The target is the dockerin from ScaH of Ruminococcus flavefaciens FD-1.

Target sequence: MASKPQYRLGDVDFNGIIDGRDATAVLTEYARISTGKPAEFVGNTALAADVNKDNMIDAADATHILTYYAISSTRDDITSDDYFALHQPLRG

Starting nanobody, numbered sequentially along the chain: QVQLQESGGGLVQAGGSLRLSCAASGTDSIILFDGWYRQAPGKERELVAGIAFDGLTYYADSVKSRFTISRDNAKNTVYLQMNSLKPEDTAVYYCAAILLDYDGPFYWGQGTQVTVSS

Folding the sequences together gives this model.
């Protein structure tokens, strides 16, 4: 049981599927933060939402989730983790 | 009730250009993402270009620098400008959209044929 991941990038509702619902949830959180309201995404939800790993939950995260969802709708040969790794800041 | 209507397809000589349009109607919801997909005979449908609500774009490697996606939010219309067309671009092109709501549903147009002759 300790060997299973606690979250997957882009899966903010933890249902095992990355789709438009996840992007909508990220945008709702972004709107809350942008208007000065307290963040609701904490812990693993915040980690899952930050798909480009820039330590911000913002529109860019929702955009990458949407783009992955669109790519994966007709392909089964790219994983979400591989896709999101291509869209993160470079590491030396 | 949501409808995506493609236009602009047709027959064009290699090296030519076409501009596809996709107008969305039947909804007041915000479009989060628009995509152009294509399916050639005997091949799987593939995402060719996409544009998100914030303007971030995606292009398949096979069309980078030749195709440009853009959107006119006032008209709820997305465009695909296709330049330097090649016979391998021949396919049915489909418009797709993801709309803002708690479900984020995925919608498809009926497709428009693009044929590039040599």
């Amino acid at each position: 049981m300790a060997s299973k991941p606690q979250y997957r990038l882009g899966d903010v509702d933890f249902n095992g599927i990355i789709d438009g619902r996840d992007a909508t949830a990220v945008l709702t959180e972004y709107a809350r933060i942008s208007t000065g309201k307290p963040a609701e995404f904490v812990g693993n939800t915040a980690l899952a939402a930050d798909v480009n790993k820039d330590n911000m939950i913002d529109a860019a995260d929702a955009t990458h989730i949407l783009t992955y969802y669109a790519i994966s709708s007709t392909r089964d040969d790219i994983t979400s983790d591989d896709y999101f790794a291509l869209h993160q800041p470079l590491r030396g | 009730q949501v409808q995506l209507q493609e236009s602009g397809g047709g027959l064009v000589q290699a090296g030519g250009s076409l501009r596809l349009s996709c107008a969305a109607s039947g909804t007041d919801s915000i479009i989060l993402f628009d995509g152009w997909y294509r399916q050639a005979p005997g091949k799987e449908r593939e995402l060719v270009a996409g544009i998100a609500f914030d303007g971030l774009t995606y292009y398949a490697d096979s069309v980078k620098s030749r195709f440009t996606i853009s959107r006119d939010n006032a008209k709820n219309t997305v465009y695909l400008q296709m330049n330097s067309l090649k016979p391998e671009d021949t396919a049915v092109y489909y418009c797709a959209a993801i709309l803002l709501d708690y479900d984020g549903p995925f919608y498809w147009g009926q497709g428009t044929q693009v044929t590039v002759s040599s």

Every structure and outcome here is a computer prediction, and no binding has been measured.

Do Leu100Glu and Tyr102Asp, both in the binder's CDR3 loop, help or hurt binding to the target?

Result: They are predicted to hurt. Two acidic side chains replace an aliphatic and an aromatic one. Neither this design nor the starting nanobody settles into a reliable position on the target, so contacts cannot explain the difference. The starting sequence remains the current lead.

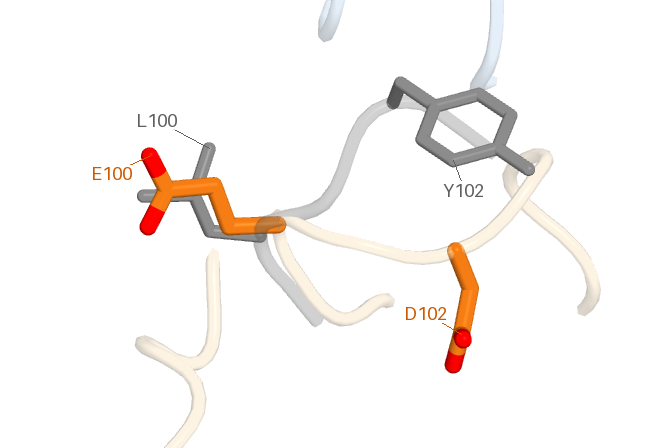
Leu100Glu and Tyr102Asp appear with the old binder overlaid on the new pose, old side chains gray and new ones orange, with no target residues (blue in other close-ups) near enough to draw. The close-ups each come from a single predicted structure, whose polar contacts are dashed; the description keeps to bonds found in a majority of the models.

Does Phe53Ile, in the binder's CDR2, favour or disfavour binding?

Result: It disfavours binding in the model. The position stays hydrophobic but trades a flat ring for a smaller, branched side chain. Placement remains uncertain, so no particular contact can be blamed.

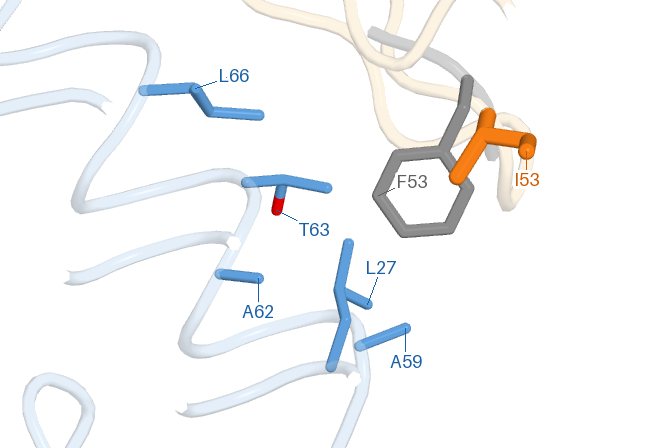
Phe53Ile is shown near target Leu27, Ala59 and Leu66.

How would Ser29Ala in CDR1, with Asp103Asn and Phe106Pro in CDR3, alter the interaction?

Result: They would be expected to weaken it. The binder loses a hydroxyl, a negative charge and an aromatic ring, while proline restricts its backbone. There is still no dependable pose to interpret.

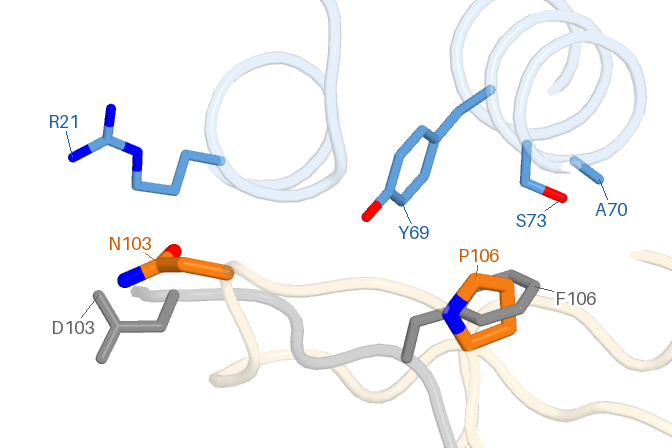
Asp103Asn and Phe106Pro are shown with target Arg21, Tyr69 and Ser73.

Does the CDR1 change Phe33Glu sacrifice binding strength?

Result: Yes, predicted strength falls. Glutamate is much costlier to bury than phenylalanine, which may matter here, but neither version is placed well enough to tell.

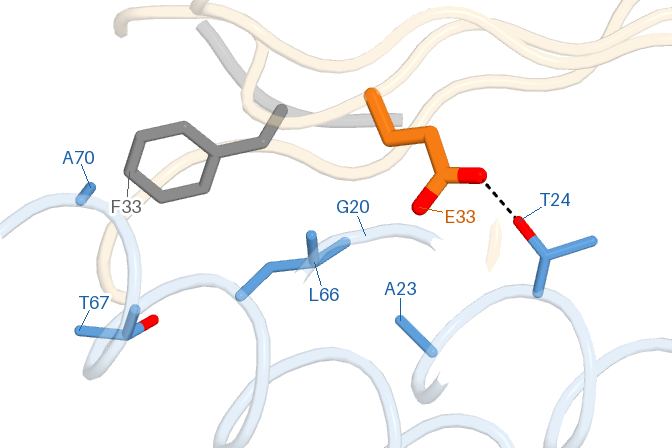
Phe33Glu is shown near target Leu66, Thr67 and Ala70.

Do Phe53Trp and Asp54Glu in CDR2, together with Phe106Tyr in CDR3, help or hurt?

Result: They hurt predicted binding. Each keeps its chemical family while growing a little. The binding position stays unresolved, and the three effects cannot be separated.

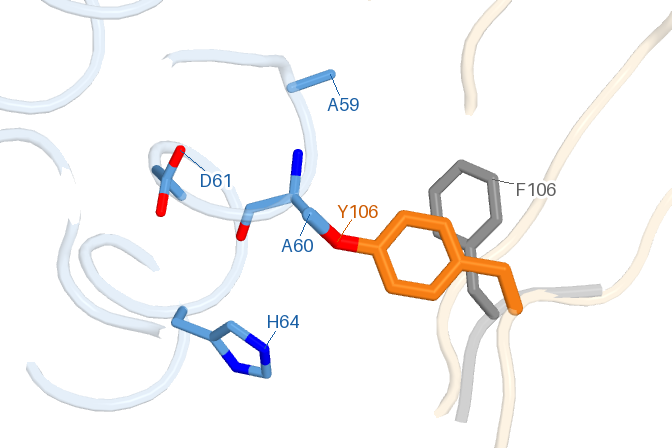
Phe106Tyr is shown with target Ala59, Asp61 and His64, the old binder overlaid on the new pose.

Is Phe53Trp on its own favourable or unfavourable?

Result: It is computed to be unfavourable, again with no trustworthy pose. Both a smaller and a larger hydrophobic residue now fare worse than the binder's Phe53, suggesting that shape matters there as well as greasiness.

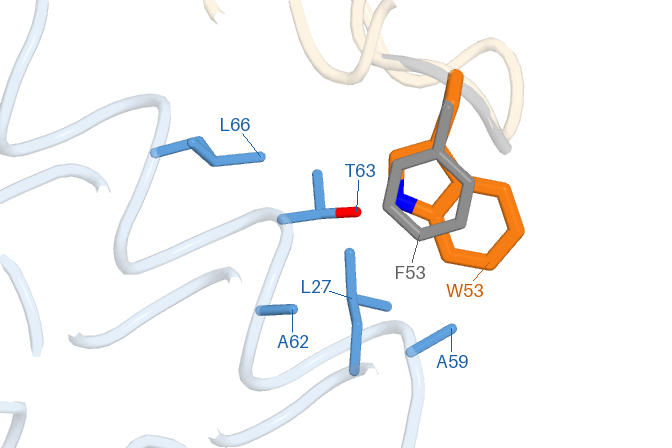
Phe53Trp is shown near target Leu27, Thr63 and Leu66.

What would Asp54Asn in CDR2, plus Leu100Glu and Gly104Phe in CDR3, do to the interaction?

Result: They would weaken it, according to the model. One negative charge goes, another appears, and a bulky ring replaces a flexible glycine. The uncertain placement leaves the cause open, and the starting sequence is still the current lead.

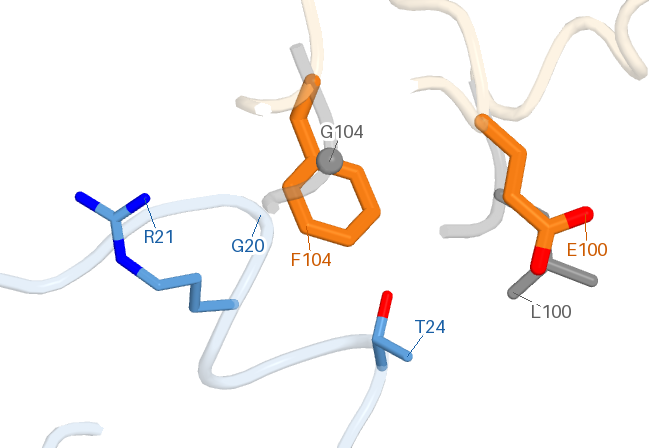
Leu100Glu and Gly104Phe are shown with target Gly20, Arg21 and Thr24.

Does Phe106Leu, in CDR3, cost binding strength?

Result: No, predicted strength improves. The binder now takes a definite position, with Leu106 resting against the target's Tyr69. Leucine offers that ring a nonpolar surface and may fit beside it more easily than phenylalanine, though there is no reliable earlier pose for comparison. This design becomes the current lead.

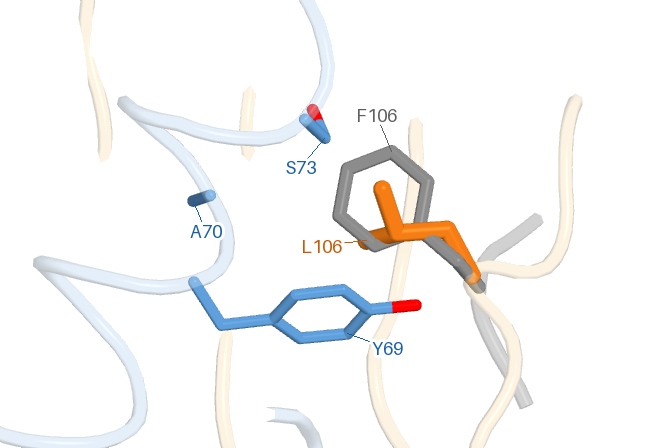
Phe106Leu is shown with target Tyr69, Ala70 and Ser73.

Do the CDR3 changes Tyr102Pro and Pro105Gly help or hurt binding?

Result: They are predicted to help greatly. Before and after, binder position 102 only grazes target Arg21, and position 105 only grazes target Tyr69. The new contact arises between them, where the binder's unchanged Gly104 forms a hydrogen bond with target Gly20, backbone to backbone.

Proline limits backbone rotation and glycine frees it, so moving the stiff point of the loop may let Gly104 line up with its partner. Neither change can take the credit alone, and both pass into the current lead.

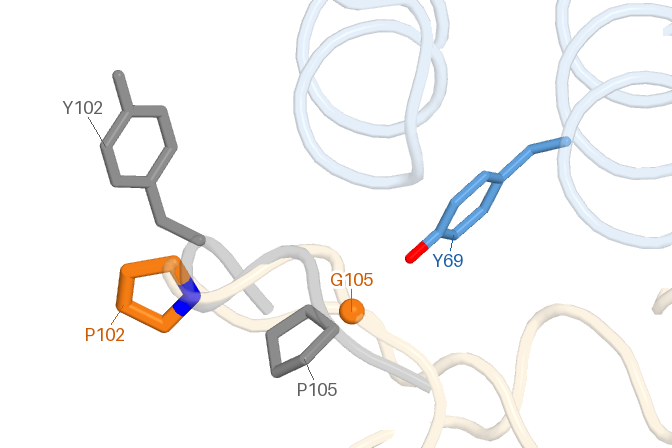
Tyr102Pro and Pro105Gly are shown with target Tyr69.

Do Leu32Tyr, Phe53Ser and Ile98Leu, one in each CDR, favour or disfavour binding?

Result: They strongly disfavour predicted binding, and the pose is no longer dependable. In the current lead, binder Leu32 lies against target Leu27 and Leu66, binder Phe53 covers those two and Ala59, and binder Ile98 meets Leu66 and Tyr69. All three therefore converge on one hydrophobic patch. Serine removes much of its cover, while tyrosine and leucine reshape the rest, and any of these could contribute.

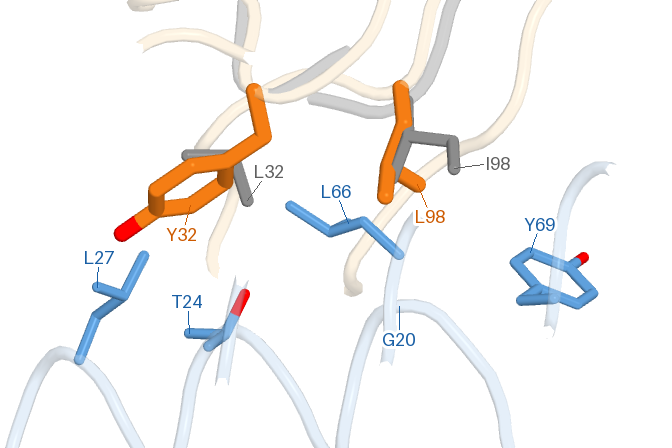
Leu32Tyr and Ile98Leu are overlaid on the current lead's pose, near target Leu27, Leu66 and Tyr69.

How would Phe33Met in CDR1, Ala52Asn in CDR2 and Ile98Tyr in CDR3 affect the interaction?

Result: They would weaken it sharply in the model, leaving the binder without a clear position. In the current lead, binder Phe33 lies along a target helix at Leu66, Thr67 and Ala70, and binder Ala52 sits against Thr63. Methionine lacks the ring's broad face, while asparagine and tyrosine add bulk and polarity at 52 and 98, where the fit may already be snug.

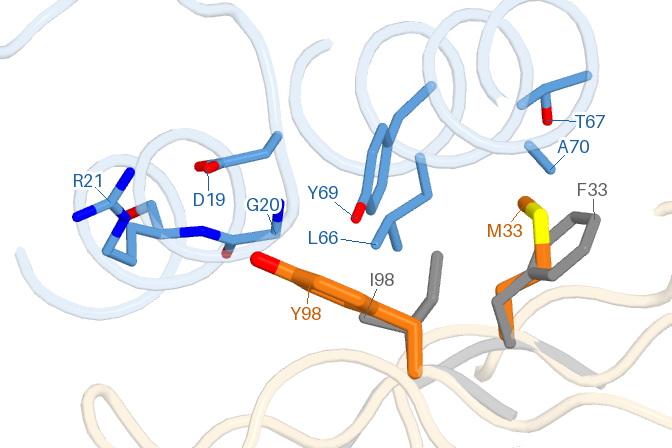
Phe33Met and Ile98Tyr are overlaid on the current lead's pose, near target Leu66, Thr67, Tyr69 and Ala70.

Is binding strength sacrificed by Asp28Ser in CDR1, with Leu100Phe and Asp103Tyr in CDR3?

Result: No, it is predicted to improve. Binder Phe100 rests on target Thr24, as leucine did. Position 103 still only brushes target Arg21, and position 28 makes no lasting contact in either form. A broader surface against Thr24 or the removal of two negative charges might help, but the unchanged contacts do not settle it. All three changes join the current lead.

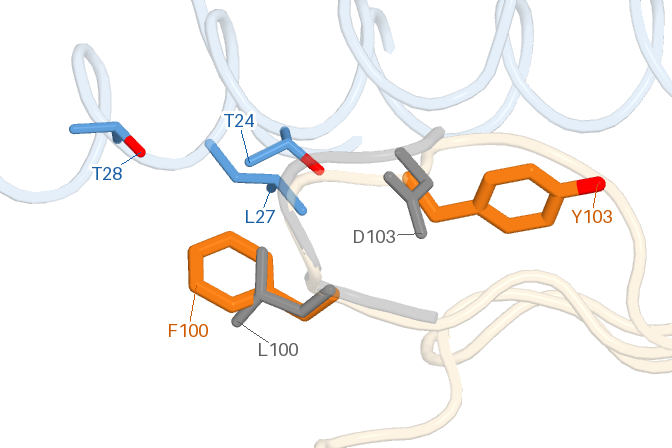
Leu100Phe and Asp103Tyr are shown with target Thr24, Leu27 and Thr28.

Does Asp54Gln, in CDR2, help or hurt?

Result: It hurts modelled binding. The binder's Asp54 both touches target Thr63 and hydrogen bonds to it. Gln54 gives up these interactions and leans on target Ala59 instead. Glutamine can form hydrogen bonds too, but its longer side chain probably misses a partner that aspartate's short carboxylate reaches well. The current lead keeps Asp54.

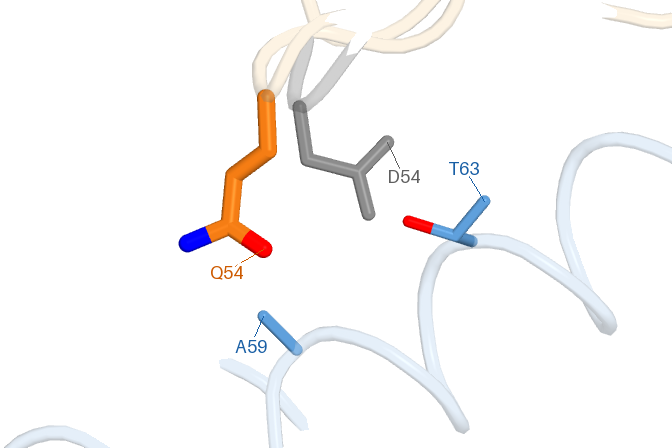
Asp54Gln is shown with target Ala59 and Thr63.

Are Phe33Leu in CDR1, and Ala52Asn and Tyr58Met in CDR2, favourable or unfavourable together?

Result: They are predicted to be very unfavourable, and the placement becomes uncertain. In the current lead these binder residues follow one target helix, with Ala52 at Thr63, Phe33 at Leu66, Thr67 and Ala70, and Tyr58 at Thr67 and Ile71. Losing both rings may leave that helix poorly covered. Ala52Asn features in a second large loss, but it again accompanies a change at 33, so its own role is unclear.

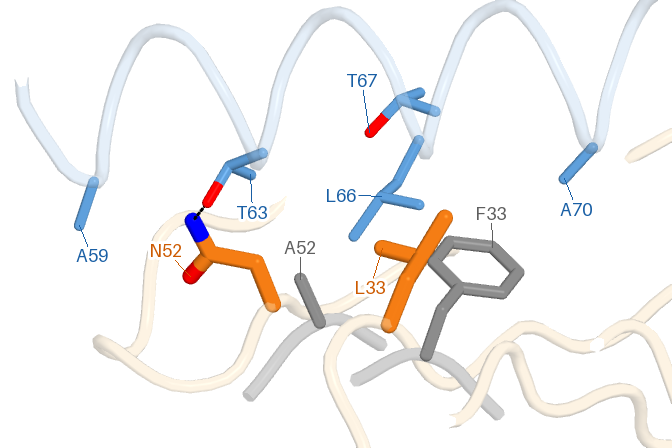
Phe33Leu and Ala52Asn are shown with target Thr63, Leu66, Thr67 and Ala70.

What would Ile98Ser and Phe100Arg, both in CDR3, do to the interaction?

Result: They would be expected to weaken it greatly, and no reliable pose remains. Serine is probably too small and polar to replace the binder's Ile98 against target Leu66 and Tyr69. Arginine puts a positive charge where Phe100 meets target Thr24, and the nearby target Arg21 could make that unwelcome.

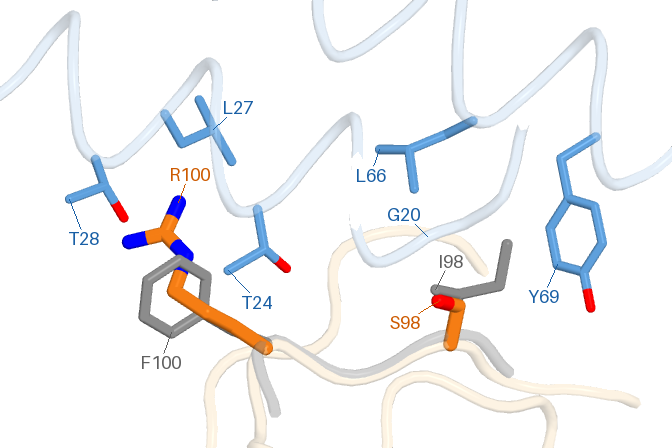
Ile98Ser and Phe100Arg are overlaid on the current lead's pose, near target Thr24, Leu66 and Tyr69.

Do Leu32Arg in CDR1, and Phe100Leu and Tyr103Asn in CDR3, sacrifice binding strength?

Result: Yes, much predicted strength is lost, along with the defined pose. The binder has held its position before with Leu100, and Tyr103 makes only a glancing contact with target Arg21. That leaves Leu32Arg as the likeliest culprit, since it brings a charge against target Leu27 and Leu66, although it is not tested alone.

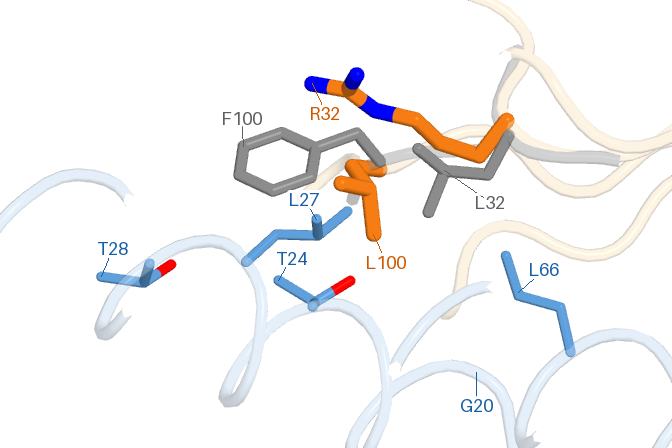
Leu32Arg and Phe100Leu are overlaid on the current lead's pose, near target Thr24, Leu27 and Leu66.

Do Leu32Phe in CDR1 and Ile98Phe in CDR3 help or hurt binding?

Result: They hurt considerably in the prediction, and the binder again lacks a settled position. Both replacements are hydrophobic, but binder Leu32 and Ile98 share target Leu66 with Phe33 and Phe53. Two more rigid rings may overcrowd that patch. The current lead stands.

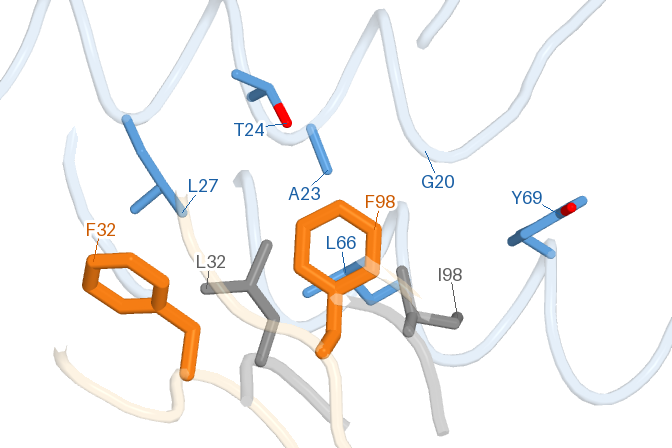
Leu32Phe and Ile98Phe are shown with target Leu27, Leu66 and Tyr69.

The best design overall carries Asp28Ser, Leu100Phe, Tyr102Pro, Asp103Tyr, Pro105Gly and Phe106Leu. It is predicted to bind far better than the starting nanobody, with moderate confidence in the modelled interface.

Final sequence: QVQLQESGGGLVQAGGSLRLSCAASGTSSIILFDGWYRQAPGKERELVAGIAFDGLTYYADSVKSRFTISRDNAKNTVYLQMNSLKPEDTAVYYCAAILFDPYGGLYWGQGTQVTVSS

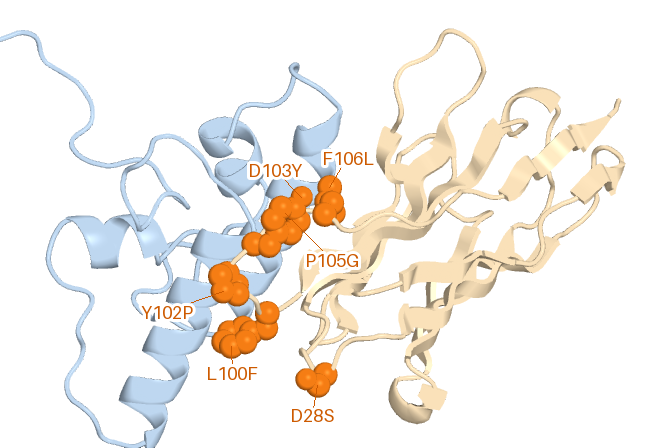
The final complex shows the target in pale blue and the binder in pale orange, with side chains that differ from the start as orange spheres.

The predictions favour a binder that closely covers the target's hydrophobic helical face, centred on Leu66 and flanked by Leu27 and Tyr69. On the binder, that means aliphatic Leu32 and Ile98, aromatic Phe33 and Phe53, and Leu106 against target Tyr69. Binder Ala52 and Leu56 meet target Thr63, Tyr58 covers target Thr67 and Ile71, and Phe100 rests on target Thr24. Support is most direct for Phe33, Phe53 and Leu106, since the others are either unvaried or changed only in groups.

Around this core, the predictions favour a short hydrogen-bonding side chain, Asp54, at target Thr63, and a CDR3 with Pro102 and Gly105 in which Gly104 pairs with the backbone of target Gly20. The unaltered framework also takes part: binder Tyr37 hydrogen bonds to the backbone of target Ala70, Arg45 makes a backbone hydrogen bond with target Thr74, and Leu47 lies against target Ala70 and Ile71.

The modelled outcomes argue against charged or small polar residues in the hydrophobic core, extra rings at binder positions 32 and 98, losing the rings at 33 and 53, and lengthening the side chain at 54.